A lone tyrosine, set on a strand, is the only aromatic residue at this site on a type II toxin-antitoxin system HicB family antitoxin from the Bacteroidota/Chlorobiota group. The rest includes a helical face of mixed greasy and acidic character and some basic side chains in loop and strand. The binder is a nanobody, numbered sequentially along its chain, as is the target. The structures and every effect on binding come from computational prediction, and none is measured.

Target sequence: MKKNLRYYLSLNYPIHVERMKDGMYCASISLVRGCKGYATDIAQAVEELQGVKESLFELMMEQGKTIPEPTVHLEIPVREFERLPSRKRLGRFVKTAV

Starting nanobody: QVQLQESGGGLVQAGGSLRLSCAASGRTSRIKTMGWFRQAPGKEREFVAAIILSIGRTYDADSVKGRFAISRDNAKNTVYLQMNSLKPEDTAVYYCAAMRHVSDEFEEEFFAYWGQGTQVTVSS

The two are predicted to dock like this:
């Protein structure tokens, strides 16, 4: 059975947020090309991103394209990472929902 | 569901002007971004201009910057492409296209709806 739109919308895609030079915030799902939302505050940028995600996923499915599925990524500052036991530092993954 | 109808194409002398129109009908509330592409004989279709309908922000390809201007009339569900200082190199079929989302990236694959195209021919 093919994965449907609801399946993809239930996945936890990592969201990147950055402040642009013009003072706008860009929230993006880098795994999916073109999946970006822009606003003057972070919460609104993330909200805009959710709308773009839904529209873009729907379009990709209509086009017969494969929607990339997220993997769990954890980015820890080097100093924080050095405080973990070496084996646990390598084997631990954290899912973040937003 | 959404139909796009271009008009205003035709034959014009180099240096002249034309205004293209693209009227959207059907479920137009789903459209967030509209734009224009063009395809010259033997070439790939290329981006020309786009506008985010809610805020009116516009984007232009470098090849037409300063000469073409996209604009909107949301009450009529119509966008326009004002083409000034036309060159023979602008000769192409011009296509209206629309996205269901806001974007600052205008790859063809992001556009859900396309018009049939209108011919613009610029004679020297």
């Amino acid at each position: 059975m093919k994965k449907n739109l609801r399946y993809y919308l239930s996945l936890n895609y990592p969201i990147h947020v950055e402040r642009m030079k013009d003072g706008m915030y860009c929230a993006s799902i880098s795994l999916v090309r073109g999946c970006k939302g822009y606003a003057t505050d972070i919460a609104q940028a993330v909200e805009e991103l959710q709308g773009v995600k839904e529209s873009l996923f729907e379009l990709m499915m209509e086009q017969g394209k494969t929607i990339p599925e997220p993997t769990v990524h954890l980015e820890i500052p080097v100093r924080e990472f050095e405080r973990l036991p070496s084996r646990k530092r390598l084997g631990r993954f954290v899912k973040t929902a937003v | 569901q959404v139909q796009l109808q271009e008009s205003g194409g035709g034959l014009v002398q180099a240096g002249g002007s034309l205004r293209l129109s693209c009227a959207a009908s059907g479920r137009t509330s789903r459209i967030k971004t509209m734009g224009w592409f063009r395809q010259a004989p033997g070439k790939e279709r290329e981006f020309v201009a786009a506008i985010i309908l809610s805020i009116g922000r516009t984007y232009d390809a470098d090849s037409v910057k300063g000469r073409f201007a996209i604009s909107r009339d949301n009450a009529k569900n119509t966008v326009y492409l004002q083409m000034n200082s036309l060159k023979p190199e602008d000769t192409a079929v011009y296509y209206c296209a629309a996205m269901r989302h806001v974007s600052d990236e205008f790859e063809e694959e992001f556009f859900a709806y396309w018009g049939q195209g209108t011919q613009v021919t610029v004679s020297s």

The nanobody starts out working mostly through CDR3. Along the target's helix, binder Arg100 hydrogen-bonds to Ser55 through the backbone and pairs with Glu62, while binder His101 rests on Val52. Binder Asp104 meets target Tyr38, and binder Glu105 reaches Gly34 and Lys36. Binder Glu109 engages target Gln63 and Lys65, and binder Phe110 lies across Arg33, Gly34 and Leu56. From CDR1, Arg30 pairs with target Glu58. Each design edits the incumbent, the best binder so far, and is compared with it.

H101F gives a predicted gain and becomes the incumbent. The histidine touches only target Val52, whereas phenylalanine also covers Ser55 and Leu56, probably because a larger, nonpolar ring suits this greasy part of the helix. Elsewhere, binder Glu107 settles against target Arg33, and binder Glu105 loses its hydrogen bond to the Gly34 backbone.

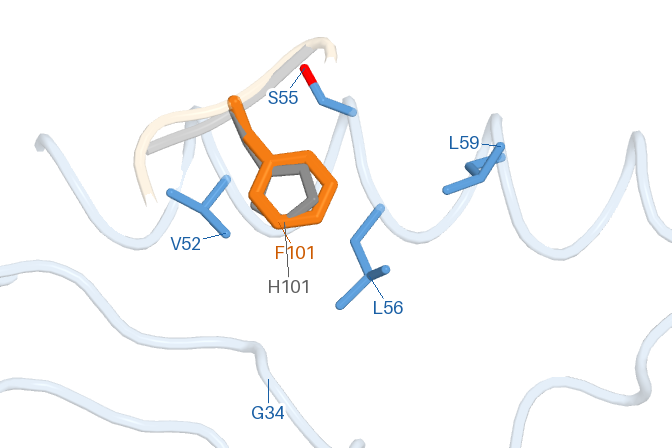
H101F, with the old side chain in gray, the new one in orange, and target Gly34, Val52, Ser55, Leu56 and Leu59 in blue. Only one of the repeated predictions is pictured each time, with dashes for its possible hydrogen bonds; the discussion ignores those that don't recur across predictions.

With I52V/E107D comes a predicted gain, and both edits are carried forward. Binder position 52, in CDR2, makes no lasting target contact either way. The shorter Asp107 in CDR3 keeps the glutamate's salt bridge to target Arg33 without packing against it, and binder Arg100 picks up target Glu58. Neither edit can be credited individually.

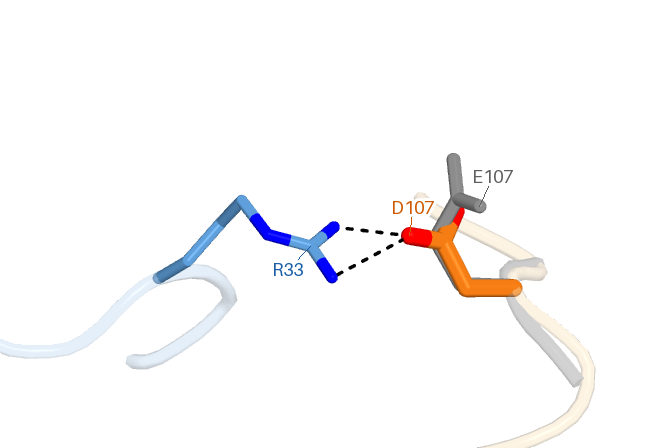
E107D beside target Arg33.

F101Y/D104L leaves predicted binding about level, so the incumbent stays. Tyr101 covers the same helical residues as phenylalanine, and Leu104 still leans on target Tyr38 but cannot hydrogen-bond to it. Binder Glu105 gains packing on target Lys36, while binder Arg100 loses its bond to Ser55 and binder Phe110 slips off Leu56. The two edits may be neutral or may offset each other.

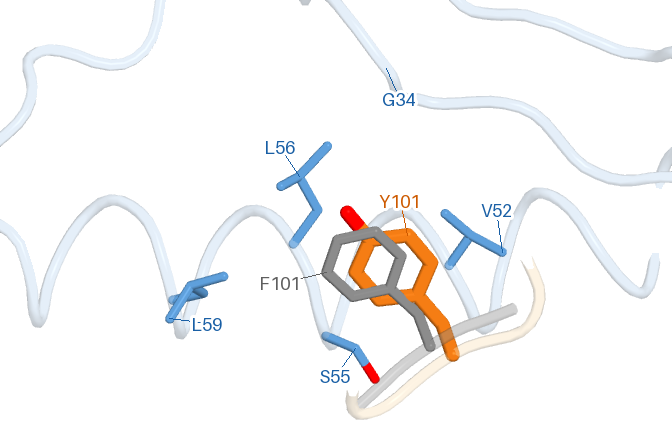
F101Y with target Gly34, Val52, Ser55, Leu56 and Leu59.

F110L produces a large predicted loss. Where the ring sits firmly on target Arg33, Gly34 and Leu56, leucine merely grazes these and Leu59, and binder Arg100 loses its bond to Ser55. Glycine leaves the backbone exposed, and a flat ring likely covers such a surface better than a branched chain.

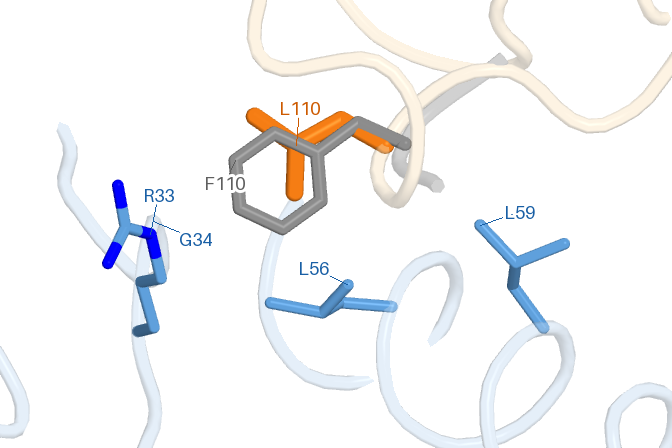
F110L with target Arg33, Gly34, Leu56 and Leu59.

For R100N/E109Q, the prediction is a large loss. Asn100 only brushes target Ser55, giving up the arginine's backbone hydrogen bond and its salt bridges to Glu58 and Glu62. Gln109 keeps the backbone bond to target Gln63, but swaps salt bridges with Arg33 and Lys65 for a hydrogen bond to Lys65. Both edits remove a complementary charge, and their shares cannot be separated.

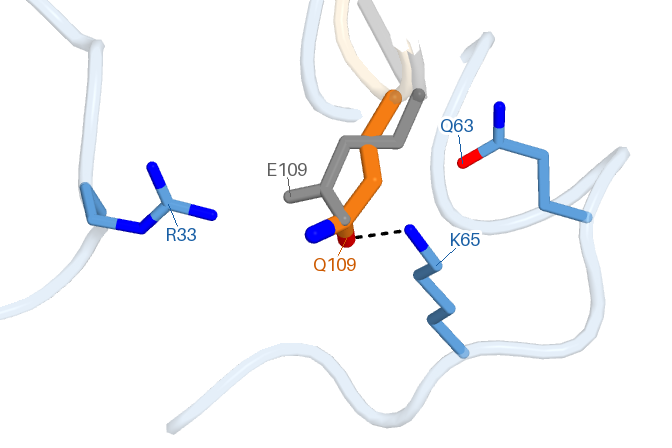
E109Q with target Arg33, Gln63 and Lys65.

F110P brings a large predicted loss. No reliable pose emerges, so there are no new contacts to read. Proline takes the aromatic face away from target Arg33, Gly34 and Leu56 and also restricts the CDR3 backbone, and either could matter.

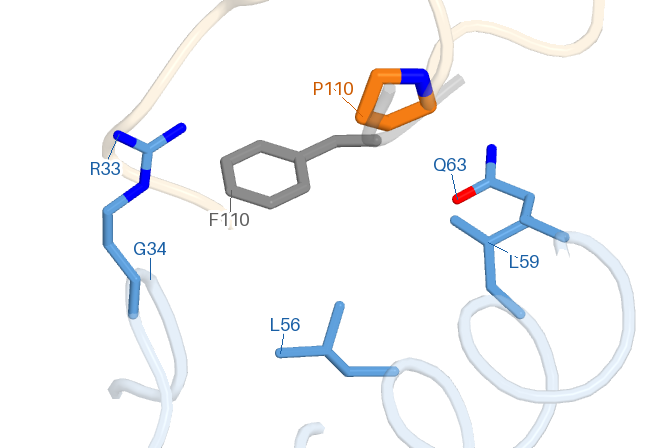
F110P with target Arg33, Gly34, Leu56, Leu59 and Gln63.

R100K registers as a predicted loss. Lysine preserves the backbone bond to target Ser55 and the salt bridge to Glu58, but lets go of Glu62. Positive charge alone seems insufficient here, with arginine's longer reach and broad guanidinium group better suited to engaging Glu62.

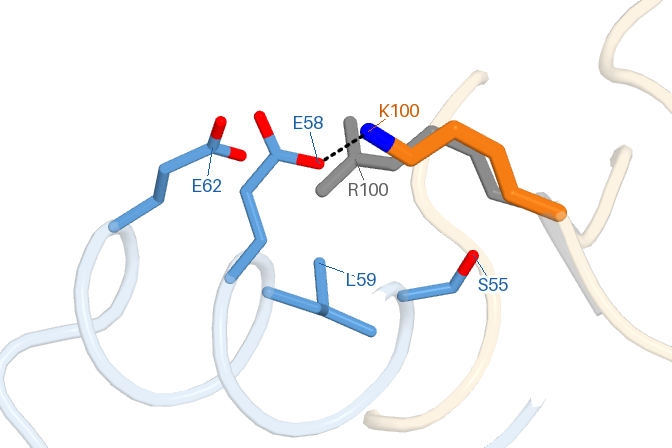
R100K with target Ser55, Glu58, Leu59 and Glu62.

F101H restores the starting residue, at a predicted loss. Histidine touches target Val52 and Ser55 but falls short of Leu56. This supports the idea that phenylalanine earns its place by extending nonpolar coverage to that leucine.

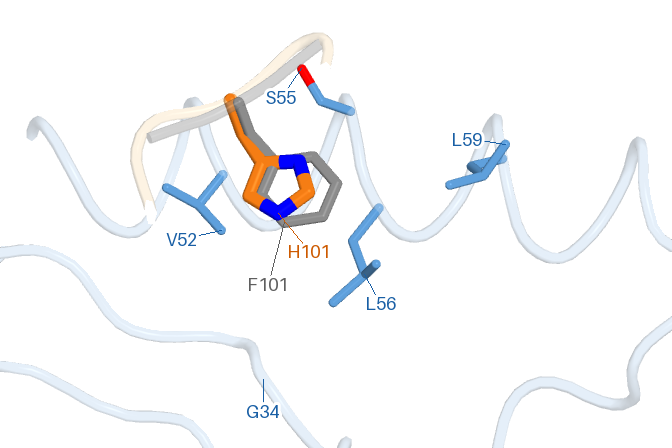
F101H with target Gly34, Val52, Ser55, Leu56 and Leu59.

F110K results in a large predicted loss. The complex cannot be modelled with confidence, so any explanation is tentative. A flexible cation is presumably a poor replacement for a ring lying between target Leu56 and the positively charged Arg33.

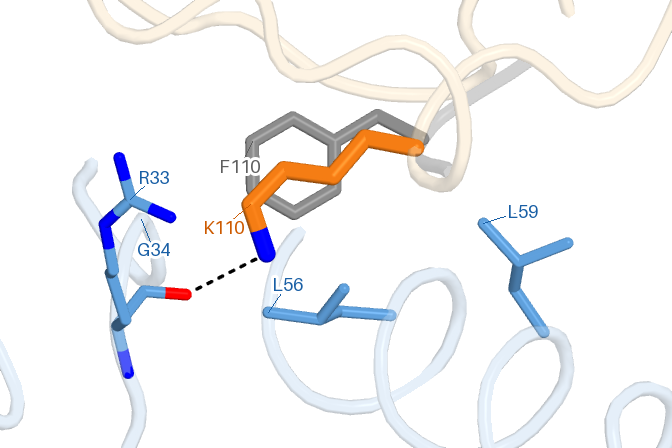
F110K with target Arg33, Gly34, Leu56 and Leu59.

R57Y, in CDR2, leads to a large predicted loss. The arginine has no stable partner, while tyrosine hydrogen-bonds to target Asp22 and packs against Asp22 and Tyr38. CDR3 contacts shift as well: binder Phe101, Val102 and Asp104 gain packing on target Leu59, Tyr38 and Lys36, respectively. Meanwhile binder Arg100 loses Glu58, Asp104 stops packing on Tyr38, and Phe110 leaves Gly34. The new contacts may come at the price of a poorer overall seating.

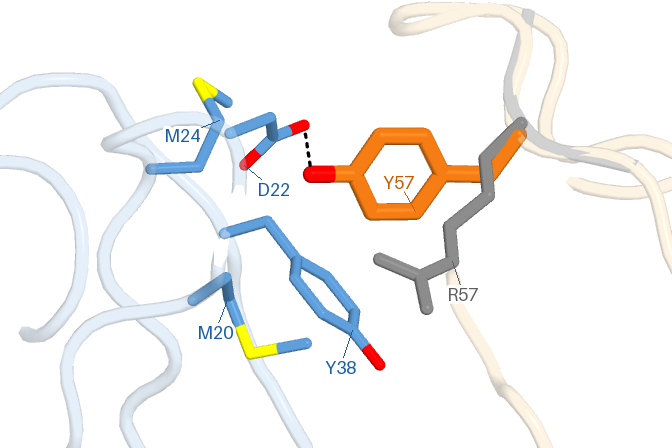
R57Y, with the old binder laid onto the new pose, near target Met20, Asp22, Met24 and Tyr38.

The pair R30K/F110W yields a large predicted loss. Lys30 fails to maintain the arginine's salt bridge to target Glu58, and Trp110 stays on Arg33 and Gly34 but misses Leu56. Binder Arg100 also loses Glu58, and a new salt bridge from binder Arg57 to target Asp22 evidently does not compensate. Either edit could be responsible.

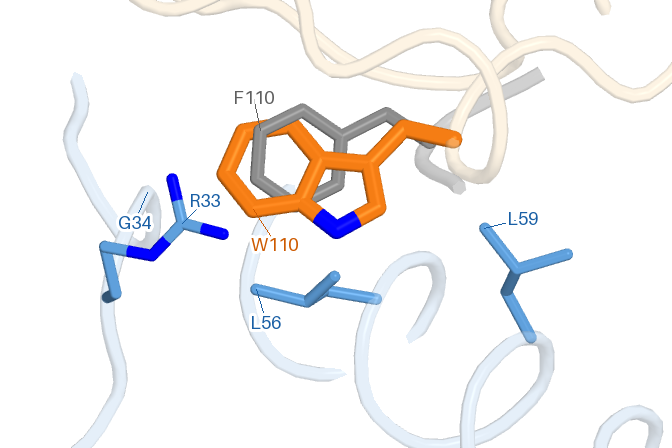
F110W with target Arg33, Gly34, Leu56 and Leu59.

F101I/D107Y shows a large predicted loss. Ile101 retains only target Val52, surrendering Ser55 and Leu56, and Tyr107 packs against Arg33 in place of the aspartate's salt bridge. Binder Arg100 loses its bond to Ser55 too. Reduced coverage of the helix and the missing charge pair are both plausible causes.

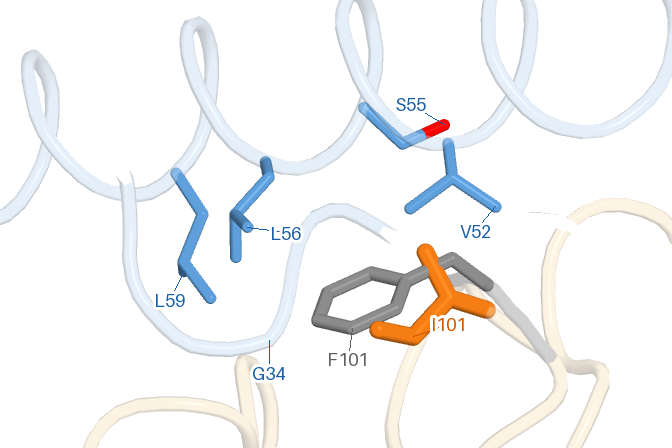
F101I with target Gly34, Val52, Ser55, Leu56 and Leu59.

F110Q amounts to a large predicted loss. Again there is no trustworthy pose to inspect. Glutamine is uncharged and leaves the backbone free, which suggests that the common problem at this position is removal of the ring from target Arg33, Gly34 and Leu56.

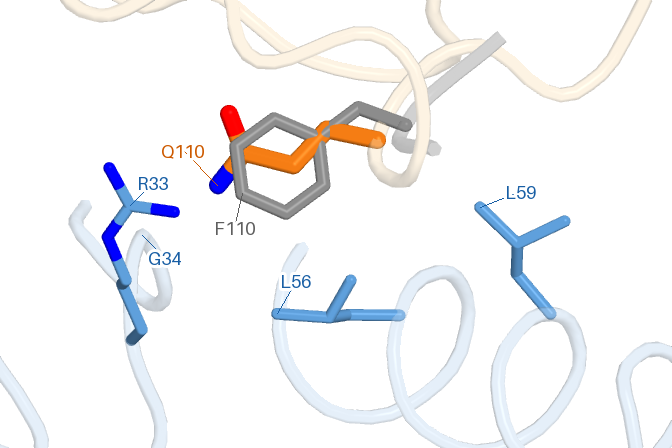
F110Q with target Arg33, Gly34, Leu56 and Leu59.

F101Y, on its own, gives a predicted loss. The ring still covers target Val52, Ser55 and Leu56, but neighboring binder Arg100 loses its backbone bond to Ser55, perhaps because accommodating the hydroxyl nudges the loop. Since F101Y/D104L is about level with this same incumbent, Leu104 appears to offset the cost of the tyrosine.

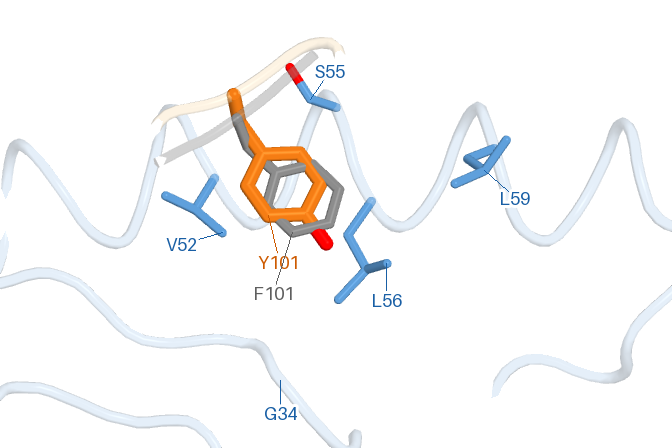
F101Y with target Gly34, Val52, Ser55, Leu56 and Leu59.

T33I, in CDR1, delivers a predicted gain and joins the incumbent. Neither threonine nor isoleucine contacts the target persistently, and binder Arg100 actually gives up its salt bridge to target Glu58. The contacts do not explain this result, though an effect on packing within the nanobody is conceivable.

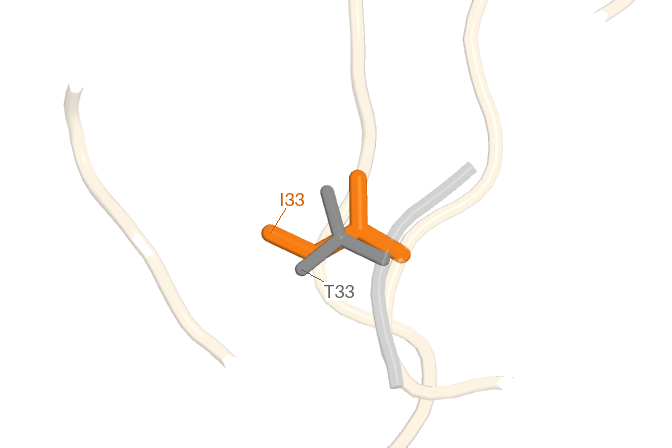
T33I, with no target residue close enough to be drawn.

F110W, made singly, carries a predicted loss. Tryptophan keeps target Arg33 and Gly34 but not Leu56, as though the bulkier ring cannot settle in the same way. It fares better than the nonaromatic replacements. The setback is also milder than with R30K/F110W, hinting that binder Arg30 matters, although the incumbent has changed in between.

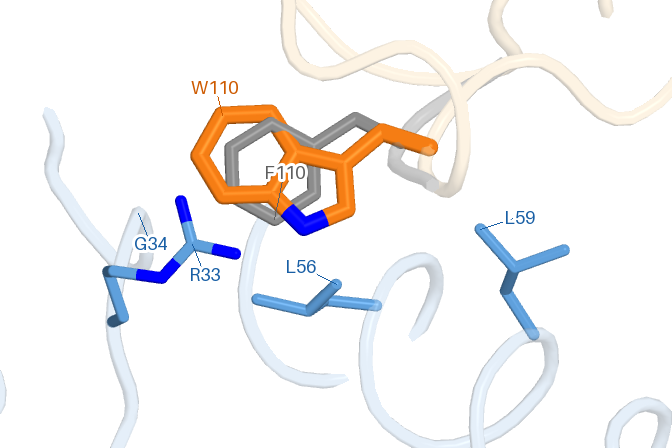
F110W with target Arg33, Gly34, Leu56 and Leu59.

D104M offers a predicted gain and is kept. Aspartate both hydrogen-bonds to target Tyr38 and packs against it, while methionine only packs. A flexible, nonpolar side chain probably fits the aromatic face well and avoids the cost of partly burying a charge, in line with the apparent benefit of leucine here.

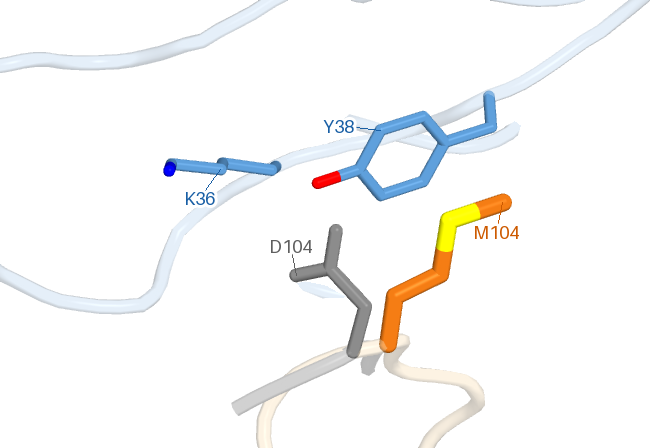
D104M with target Lys36 and Tyr38.

The best design overall is T33I/I52V/H101F/D104M/E107D, which has a confidently modelled interface and a large predicted gain over the starting nanobody.

Final nanobody: QVQLQESGGGLVQAGGSLRLSCAASGRTSRIKIMGWFRQAPGKEREFVAAIVLSIGRTYDADSVKGRFAISRDNAKNTVYLQMNSLKPEDTAVYYCAAMRFVSMEFDEEFFAYWGQGTQVTVSS

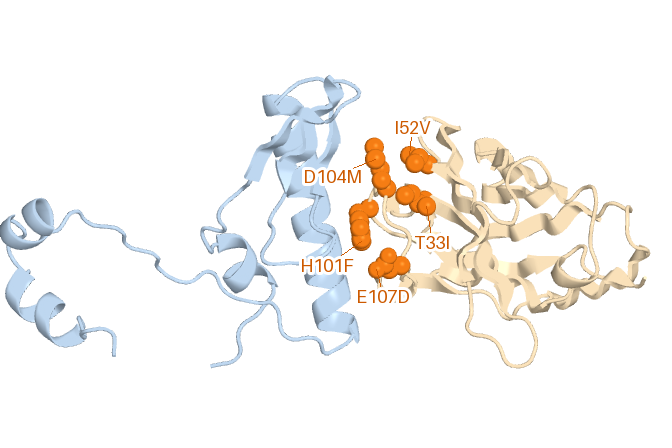
The whole final complex, with the target in pale blue, the binder in pale orange and the side chains that differ from the start as orange spheres.

For this target, the predictions favor nonpolar CDR3 side chains flanked by complementary charges. Binder position 110 needs phenylalanine across target Arg33, Gly34 and Leu56, and every replacement tried is a predicted loss. Position 101 also prefers phenylalanine, over target Val52, Ser55 and Leu56, with histidine and tyrosine both doing less well. At 104, methionine against target Tyr38 is favored over aspartate and its hydrogen bond.

Around these, the predictions favor arginine at binder position 100, reaching target Glu62, while its extra link to Glu58 looks dispensable. The best design also keeps binder Arg30 on target Glu58, and acidic residues at binder positions 105, 107 and 109 facing target Lys36, Arg33 and Lys65, though none of these charges is tested alone. Binder Ile33 is favored without a visible interface role, and binder Val52 is retained without separate evidence. The changes to avoid are altering either phenylalanine, shortening Arg100 and putting tyrosine at binder position 57, where added contacts come with weaker predicted binding.